A tyrosine set in a loop, close to a pair of helical leucines, marks the binding site on this target, a gamma-glutamylcyclotransferase from Effusibacillus. The starting design was a helical minibinder of 64 residues. Every structure here was predicted, and every verdict on binding came from computational assessment of those models, with nothing measured.

Target sequence: MNSVFVYGTLRPGQRYHKLIEAYVKHSVSATLSGRLYHLPEGYPALVLASDQSHGKRNGPVRGELLYFSEIAQVLPILDELEDYYSPNDPRNLYERVNVSVVTVRGHSASCMVYLFTPDKLPELERRAVHIPNGDWVQWITANSRLIDP

Starting binder: MTPEQLRRDLKRAPLGEIAAIIDLTERHARDPRSTPARFNRELDEINARYARVFDRIMRKWNAQ

The binder's first helix supplied nearly all the contacts, running from the target's acidic E80 and D83, past Y16, L81 and L19, to K18. At each step a script made replacements in the binder, and the variant was compared with the baseline, the best design up to that point.

## Step 1: E26S

In the first helix, E26 formed a salt bridge with the target's K18 while lying near the like-charged E21. With E26S the design became a much poorer predicted binder and could not be placed reliably on the target. Serine is short and a weak helix former, which may have mattered as much as the missing charge.

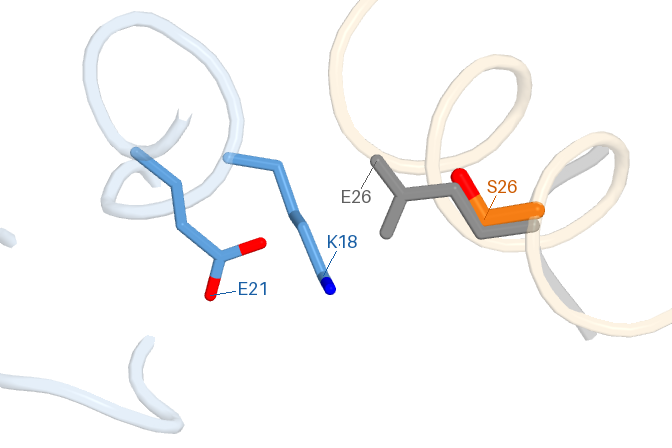
E26S overlaid on the earlier pose beside target K18 and E21, with the old side chain gray, the new one orange and target residues blue. Dashes in these pictures mark polar contacts in a single prediction; a bond that most other predictions lack is treated as absent in the text.

## Step 2: L15F and E26V

L15F changed a first-helix leucine that rested against the target's Y16 and L81, while E26V removed the salt bridge to K18. The pair gave a far poorer predicted binder, with no trustworthy pose. A rigid ring may have fitted badly in the leucine's place, and beta-branched valine suits helices poorly, so either could have been responsible.

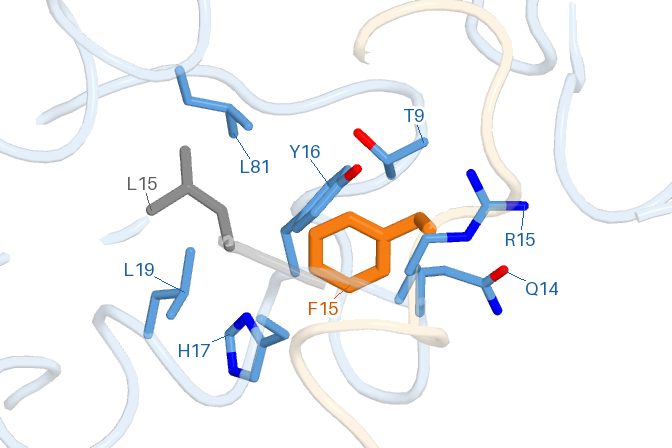
L15F superimposed on the earlier pose, among target residues including Y16, L19 and L81.

## Step 3: G16E

The binder's G16, just after L15, only grazed the target's Y16. G16E was a poorer predicted binder, and its position on the target was uncertain. Glycine probably left room for a close approach to the tyrosine's loop that a full side chain obstructed.

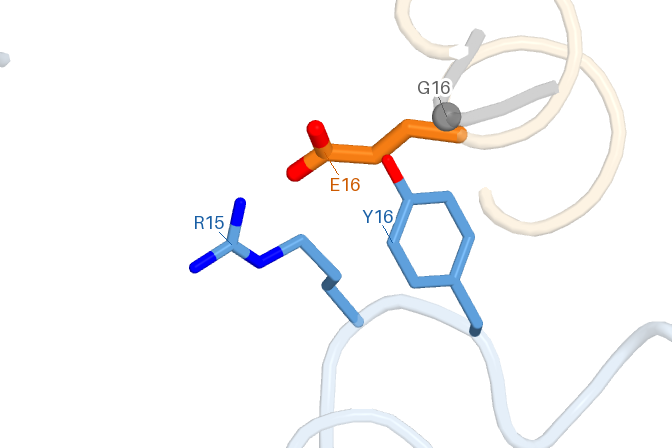
G16E near the target's R15 and Y16.

## Step 4: R12E and L15F

The binder's R12 lay against the target's Y43 and hydrogen-bonded to it and to the backbone of L81, while its own backbone bonded to Y16. R12E was combined with L15F at the neighboring hydrophobic contact. A far poorer predicted binder resulted, lacking any dependable pose. Glutamate cannot donate arginine's side-chain hydrogen bonds and would bring negative charge toward an acidic region, although the phenylalanine may also have contributed.

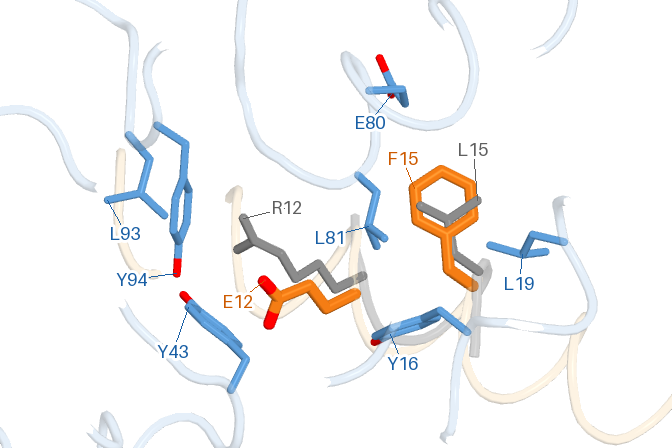
R12E and L15F laid onto the earlier pose, with target Y16, Y43, E80 and L81 among the surrounding residues.

## Step 5: L15F and V53A

Here L15F, at the contact with the target's Y16 and L81, accompanied V53A in the second helix, where the valine had no consistent target contact. This variant was a much poorer predicted binder, and its docking was unresolved. The recurrence of L15F cast suspicion on the ring, but shrinking the valine might have loosened the binder's own fold.

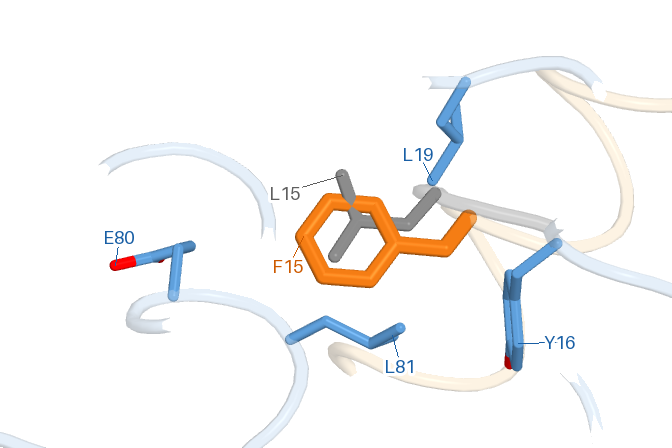
L15F overlaid on the earlier pose beside target Y16, L19, E80 and L81.

## Step 6: A19G and R56F

A19G removed a first-helix methyl group that touched the target's L19, and R56F replaced a second-helix arginine hydrogen-bonded to the backbone of P149. Together they made a far poorer predicted binder with no settled placement. Glycine gives up packing and helix stability, and a phenyl ring cannot make that hydrogen bond; either loss could account for the result.

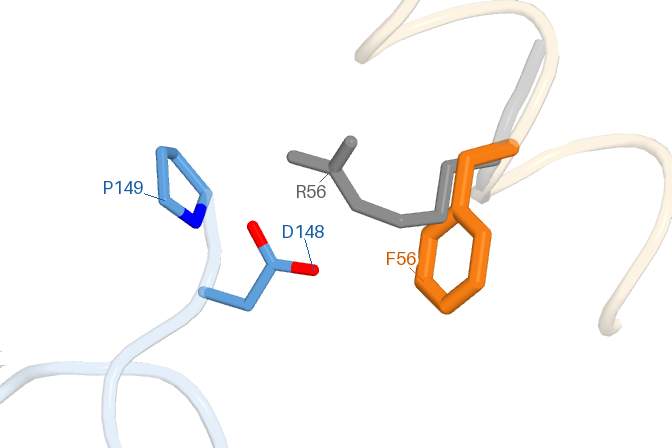
R56F superimposed on the earlier pose near target D148 and P149.

## Step 7: D9L

D9 sat in the first helix without a persistent target contact. D9L nevertheless produced a much poorer predicted binder, for which no reliable complex emerged. The contacts did not explain this, though the position may prefer a small polar side chain.

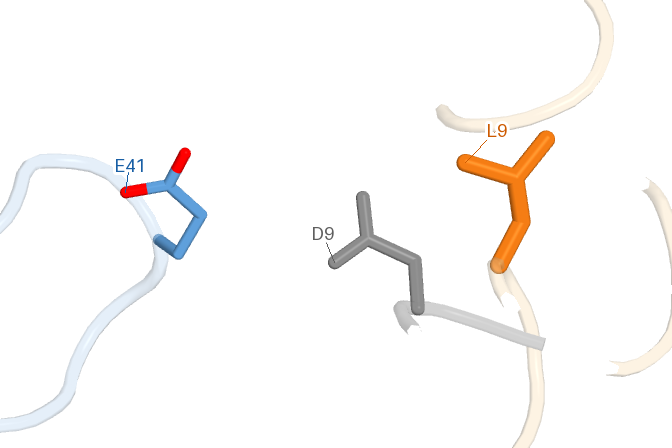
D9L laid onto the earlier pose near the target's E41.

## Step 8: R8W and I22D

These replacements lay toward opposite ends of the first helix: R8W altered an arginine that packed and formed a salt bridge with the target's D83, and I22D an isoleucine resting on K18. The variant was a far poorer predicted binder, its pose indeterminate. Tryptophan cannot supply the charge that complemented D83, and aspartate, though opposite in charge to lysine, offers little nonpolar surface for packing.

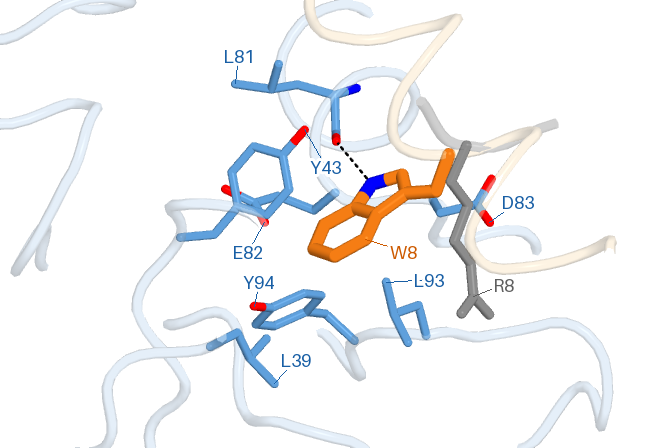
R8W among target residues including Y43, D83 and L93.

## Step 9: L15Y and D23E

L15Y put a phenol where leucine had met the target's Y16 and L81, and D23E lengthened an acidic side chain lying against K18. What came out was a much poorer predicted binder with no credible docking. Since D23E kept its charge, the aromatic ring seemed the likelier cause, though this was not tested separately.

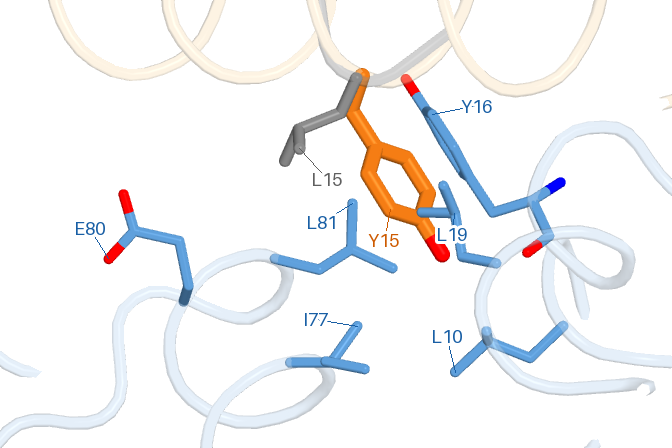
L15Y overlaid on the earlier pose, with target Y16, L19 and L81 among its neighbors.

## Step 10: L15F and E26Q

L15F, facing the target's Y16 and L81, was now paired with E26Q, which kept the shape of the glutamate bridging to K18 but neutralized it. This too was a far poorer predicted binder that could not be positioned with confidence. Every aromatic replacement of L15 had fared badly, suggesting a space shaped for leucine, although each had come with a second change.

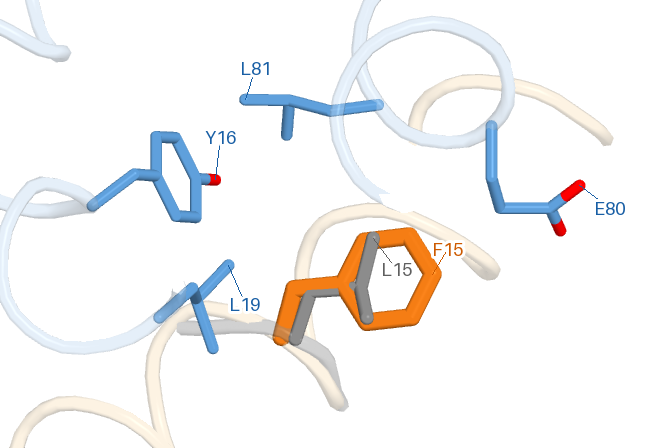
L15F superimposed on the earlier pose next to target Y16, L19, E80 and L81.

## Step 11: A19V and D23N

A19V enlarged the alanine touching the target's L19, while D23N, a helical turn away, neutralized the aspartate against K18. The combination yielded a much poorer predicted binder without a well-defined pose. Valine may have crowded a close contact, or the lysine may have needed a negative partner nearby.

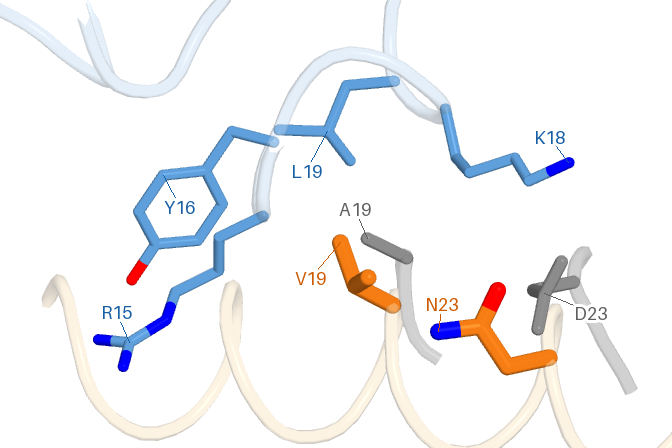
A19V and D23N with the target's R15, Y16, K18 and L19.

## Step 12: I22K

I22K was the only replacement here, at the isoleucine packed against the target's K18. It left a far poorer predicted binder, with no secure placement. Lysine beside lysine would be repulsive, but the earlier variant carrying aspartate had also fared badly, so the loss of nonpolar packing offered an explanation common to both.

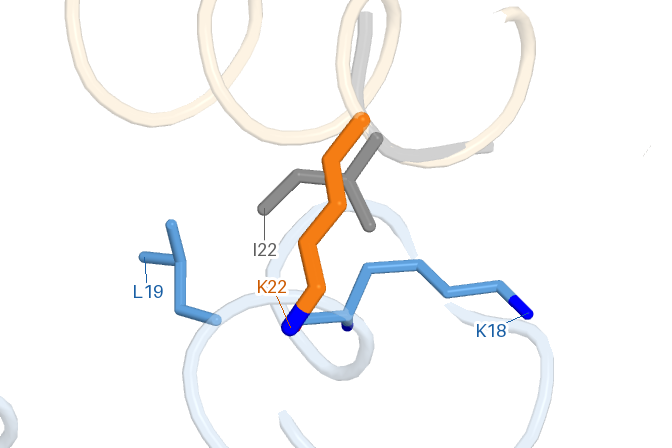
I22K laid onto the earlier pose beside target K18 and L19.

## Step 13: E17L and E26L

E17L changed a first-helix glutamate with no steady target partner, and E26L replaced the one between the target's K18 and E21. The result was a better predicted binder, and both leucines entered the baseline. L17 still had no regular target contact, L26 only brushed K18 and E21, and the binder's R30 now lay near the like-charged K18.

The salt bridge from position 26 was thus dispensable, at least in this combination. Leucine may have relieved repulsion from E21 while supporting the helix better than serine, valine or glutamine, but E17L could equally have supplied the gain.

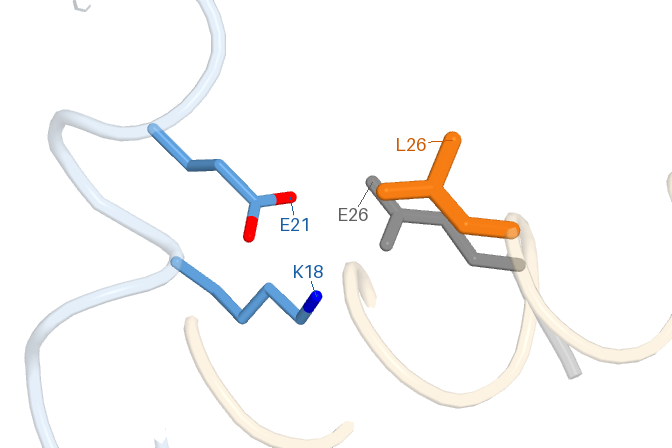
E26L beside the target's K18 and E21.

## Step 14: R7P and R12I

R7P removed a salt bridge to the target's D83, and R12I replaced the arginine that engaged Y16, Y43 and L81. Against the new baseline, this was a much poorer predicted binder whose docking remained uncertain. Proline could have distorted the first helix, and isoleucine has neither arginine's reach nor its side-chain hydrogen bonds.

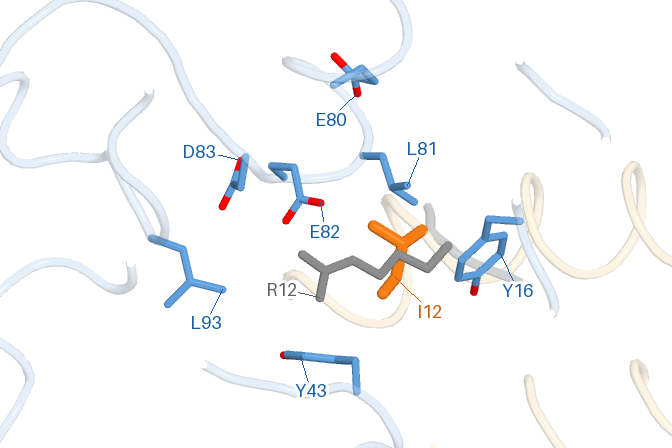
R12I among target residues including Y16, Y43, L81 and E82.

## Step 15: R8K and I18D

R8K retained the positive charge paired with the target's D83, while I18D replaced a first-helix isoleucine lying on L19. They gave a far poorer predicted binder and no convincing pose. Pressing a carboxylate against leucine was probably the greater disturbance, although lysine may not have reproduced arginine's contact geometry.

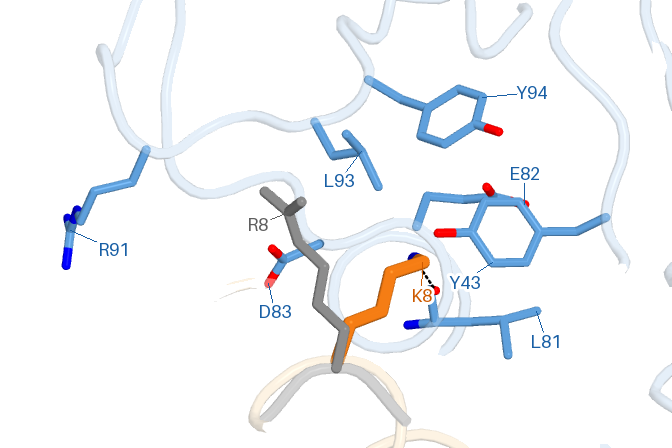
R8K with nearby target residues including E82, D83 and L93.

## Step 16: P14L

P14 lay within the first helix, just before L15, and had no stable contact with the target. P14L made the design a better predicted binder and was carried forward. The leucine likewise made no lasting contact, but the binder's K11 gained a salt bridge to the target's E80. Proline lacks the amide hydrogen used in helical bonding, so replacing it may have steadied the segment presenting K11, R12 and L15.

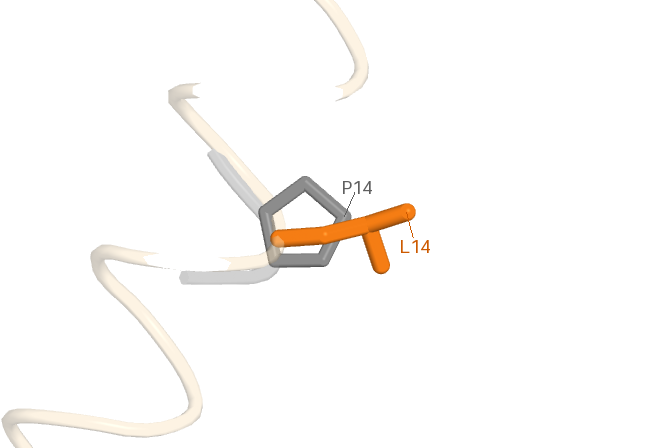
P14L, with no target residue close enough to be drawn.

## Step 17: D9S and T25K

Both replacements fell in the first helix: D9S at an aspartate that by now just touched the target's E41, and T25K at a threonine without a regular target partner. A better predicted binder emerged and became the baseline. Neither new residue made a steady target contact. Serine may have eased repulsion from E41 while staying small and polar, unlike the earlier leucine, and lysine favors helices more than threonine does. Their contributions could not be separated.

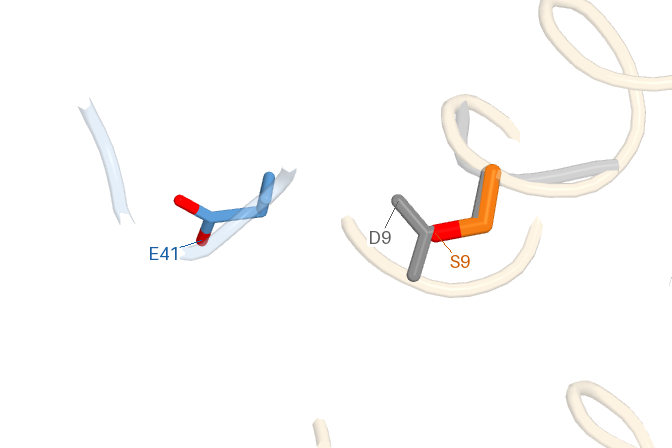
D9S near the target's E41.

## Step 18: R12F and G16M

In this baseline, R12 packed against the target's Y43 and L81, formed a salt bridge with E82, and kept its hydrogen bonds to Y16 and the L81 backbone. R12F came with G16M, at the glycine skimming Y16. The variant was a much poorer predicted binder with no reliable pose. Phenylalanine would forfeit the arginine's polar side-chain contacts, and methionine, like glutamate before it, may have been too large at position 16.

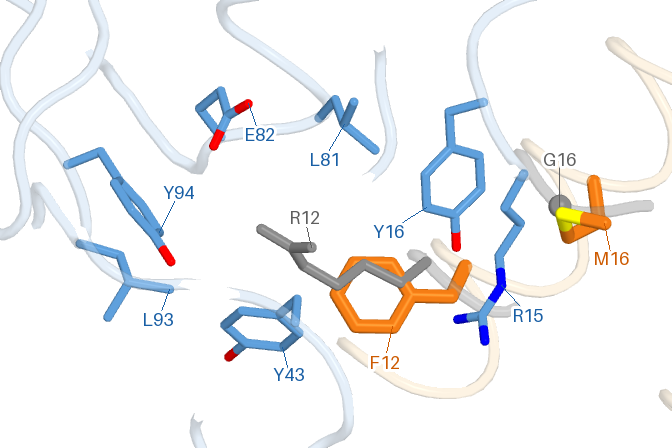
R12F and G16M among target residues including Y16, Y43, L81 and E82.

## What the target wants

The best design came from step 17 and carried D9S, P14L, E17L, T25K and E26L. It was a far better predicted binder than the start, with a confidently modelled interface.

Final binder: MTPEQLRRSLKRALLGLIAAIIDLKLRHARDPRSTPARFNRELDEINARYARVFDRIMRKWNAQ

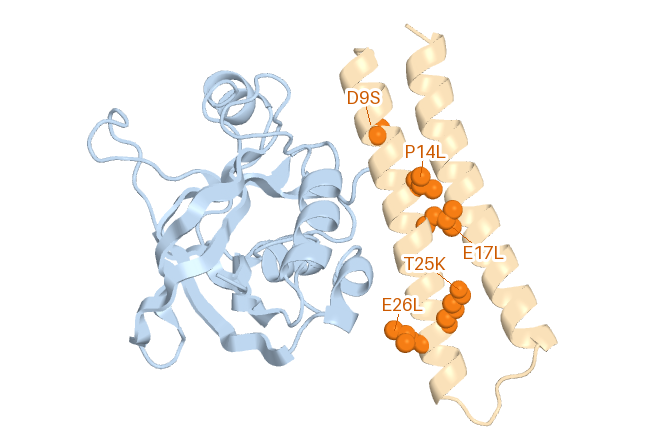
The final complex, with the target pale blue, the binder pale orange and the side chains that differ from the start shown as orange spheres.

The predictions favored a helix with a basic end for the target's acidic patch. In the final model, R7, R8 and K11 all paired with D83, with R7 also bonding to Y85, R8 packing on L93 and K11 bridging to E80. R12 tied together the target's Y16, Y43, L81 and E82, and every variant lacking it fared badly, though none changed it alone.

Further along, the models favored aliphatic side chains and little added bulk: L15 against the target's Y16, L19 and L81, I18 and A19 against L19, and I22 against K18 and L19, with glycine kept at 16. The binder's D23 supplied an acidic partner for K18, while R56 rested on P149.

Single replacements argued against glutamate at binder position 16, lysine at 22, leucine at 9 and serine at 26. Paired ones cautioned, less directly, against aromatics at 15 and aspartate at 18 or 22. All the predicted gains came at positions left with little or no target contact, so the models favored preserving the basic and aliphatic face while adjusting the helix around it, most clearly by replacing the proline at 14.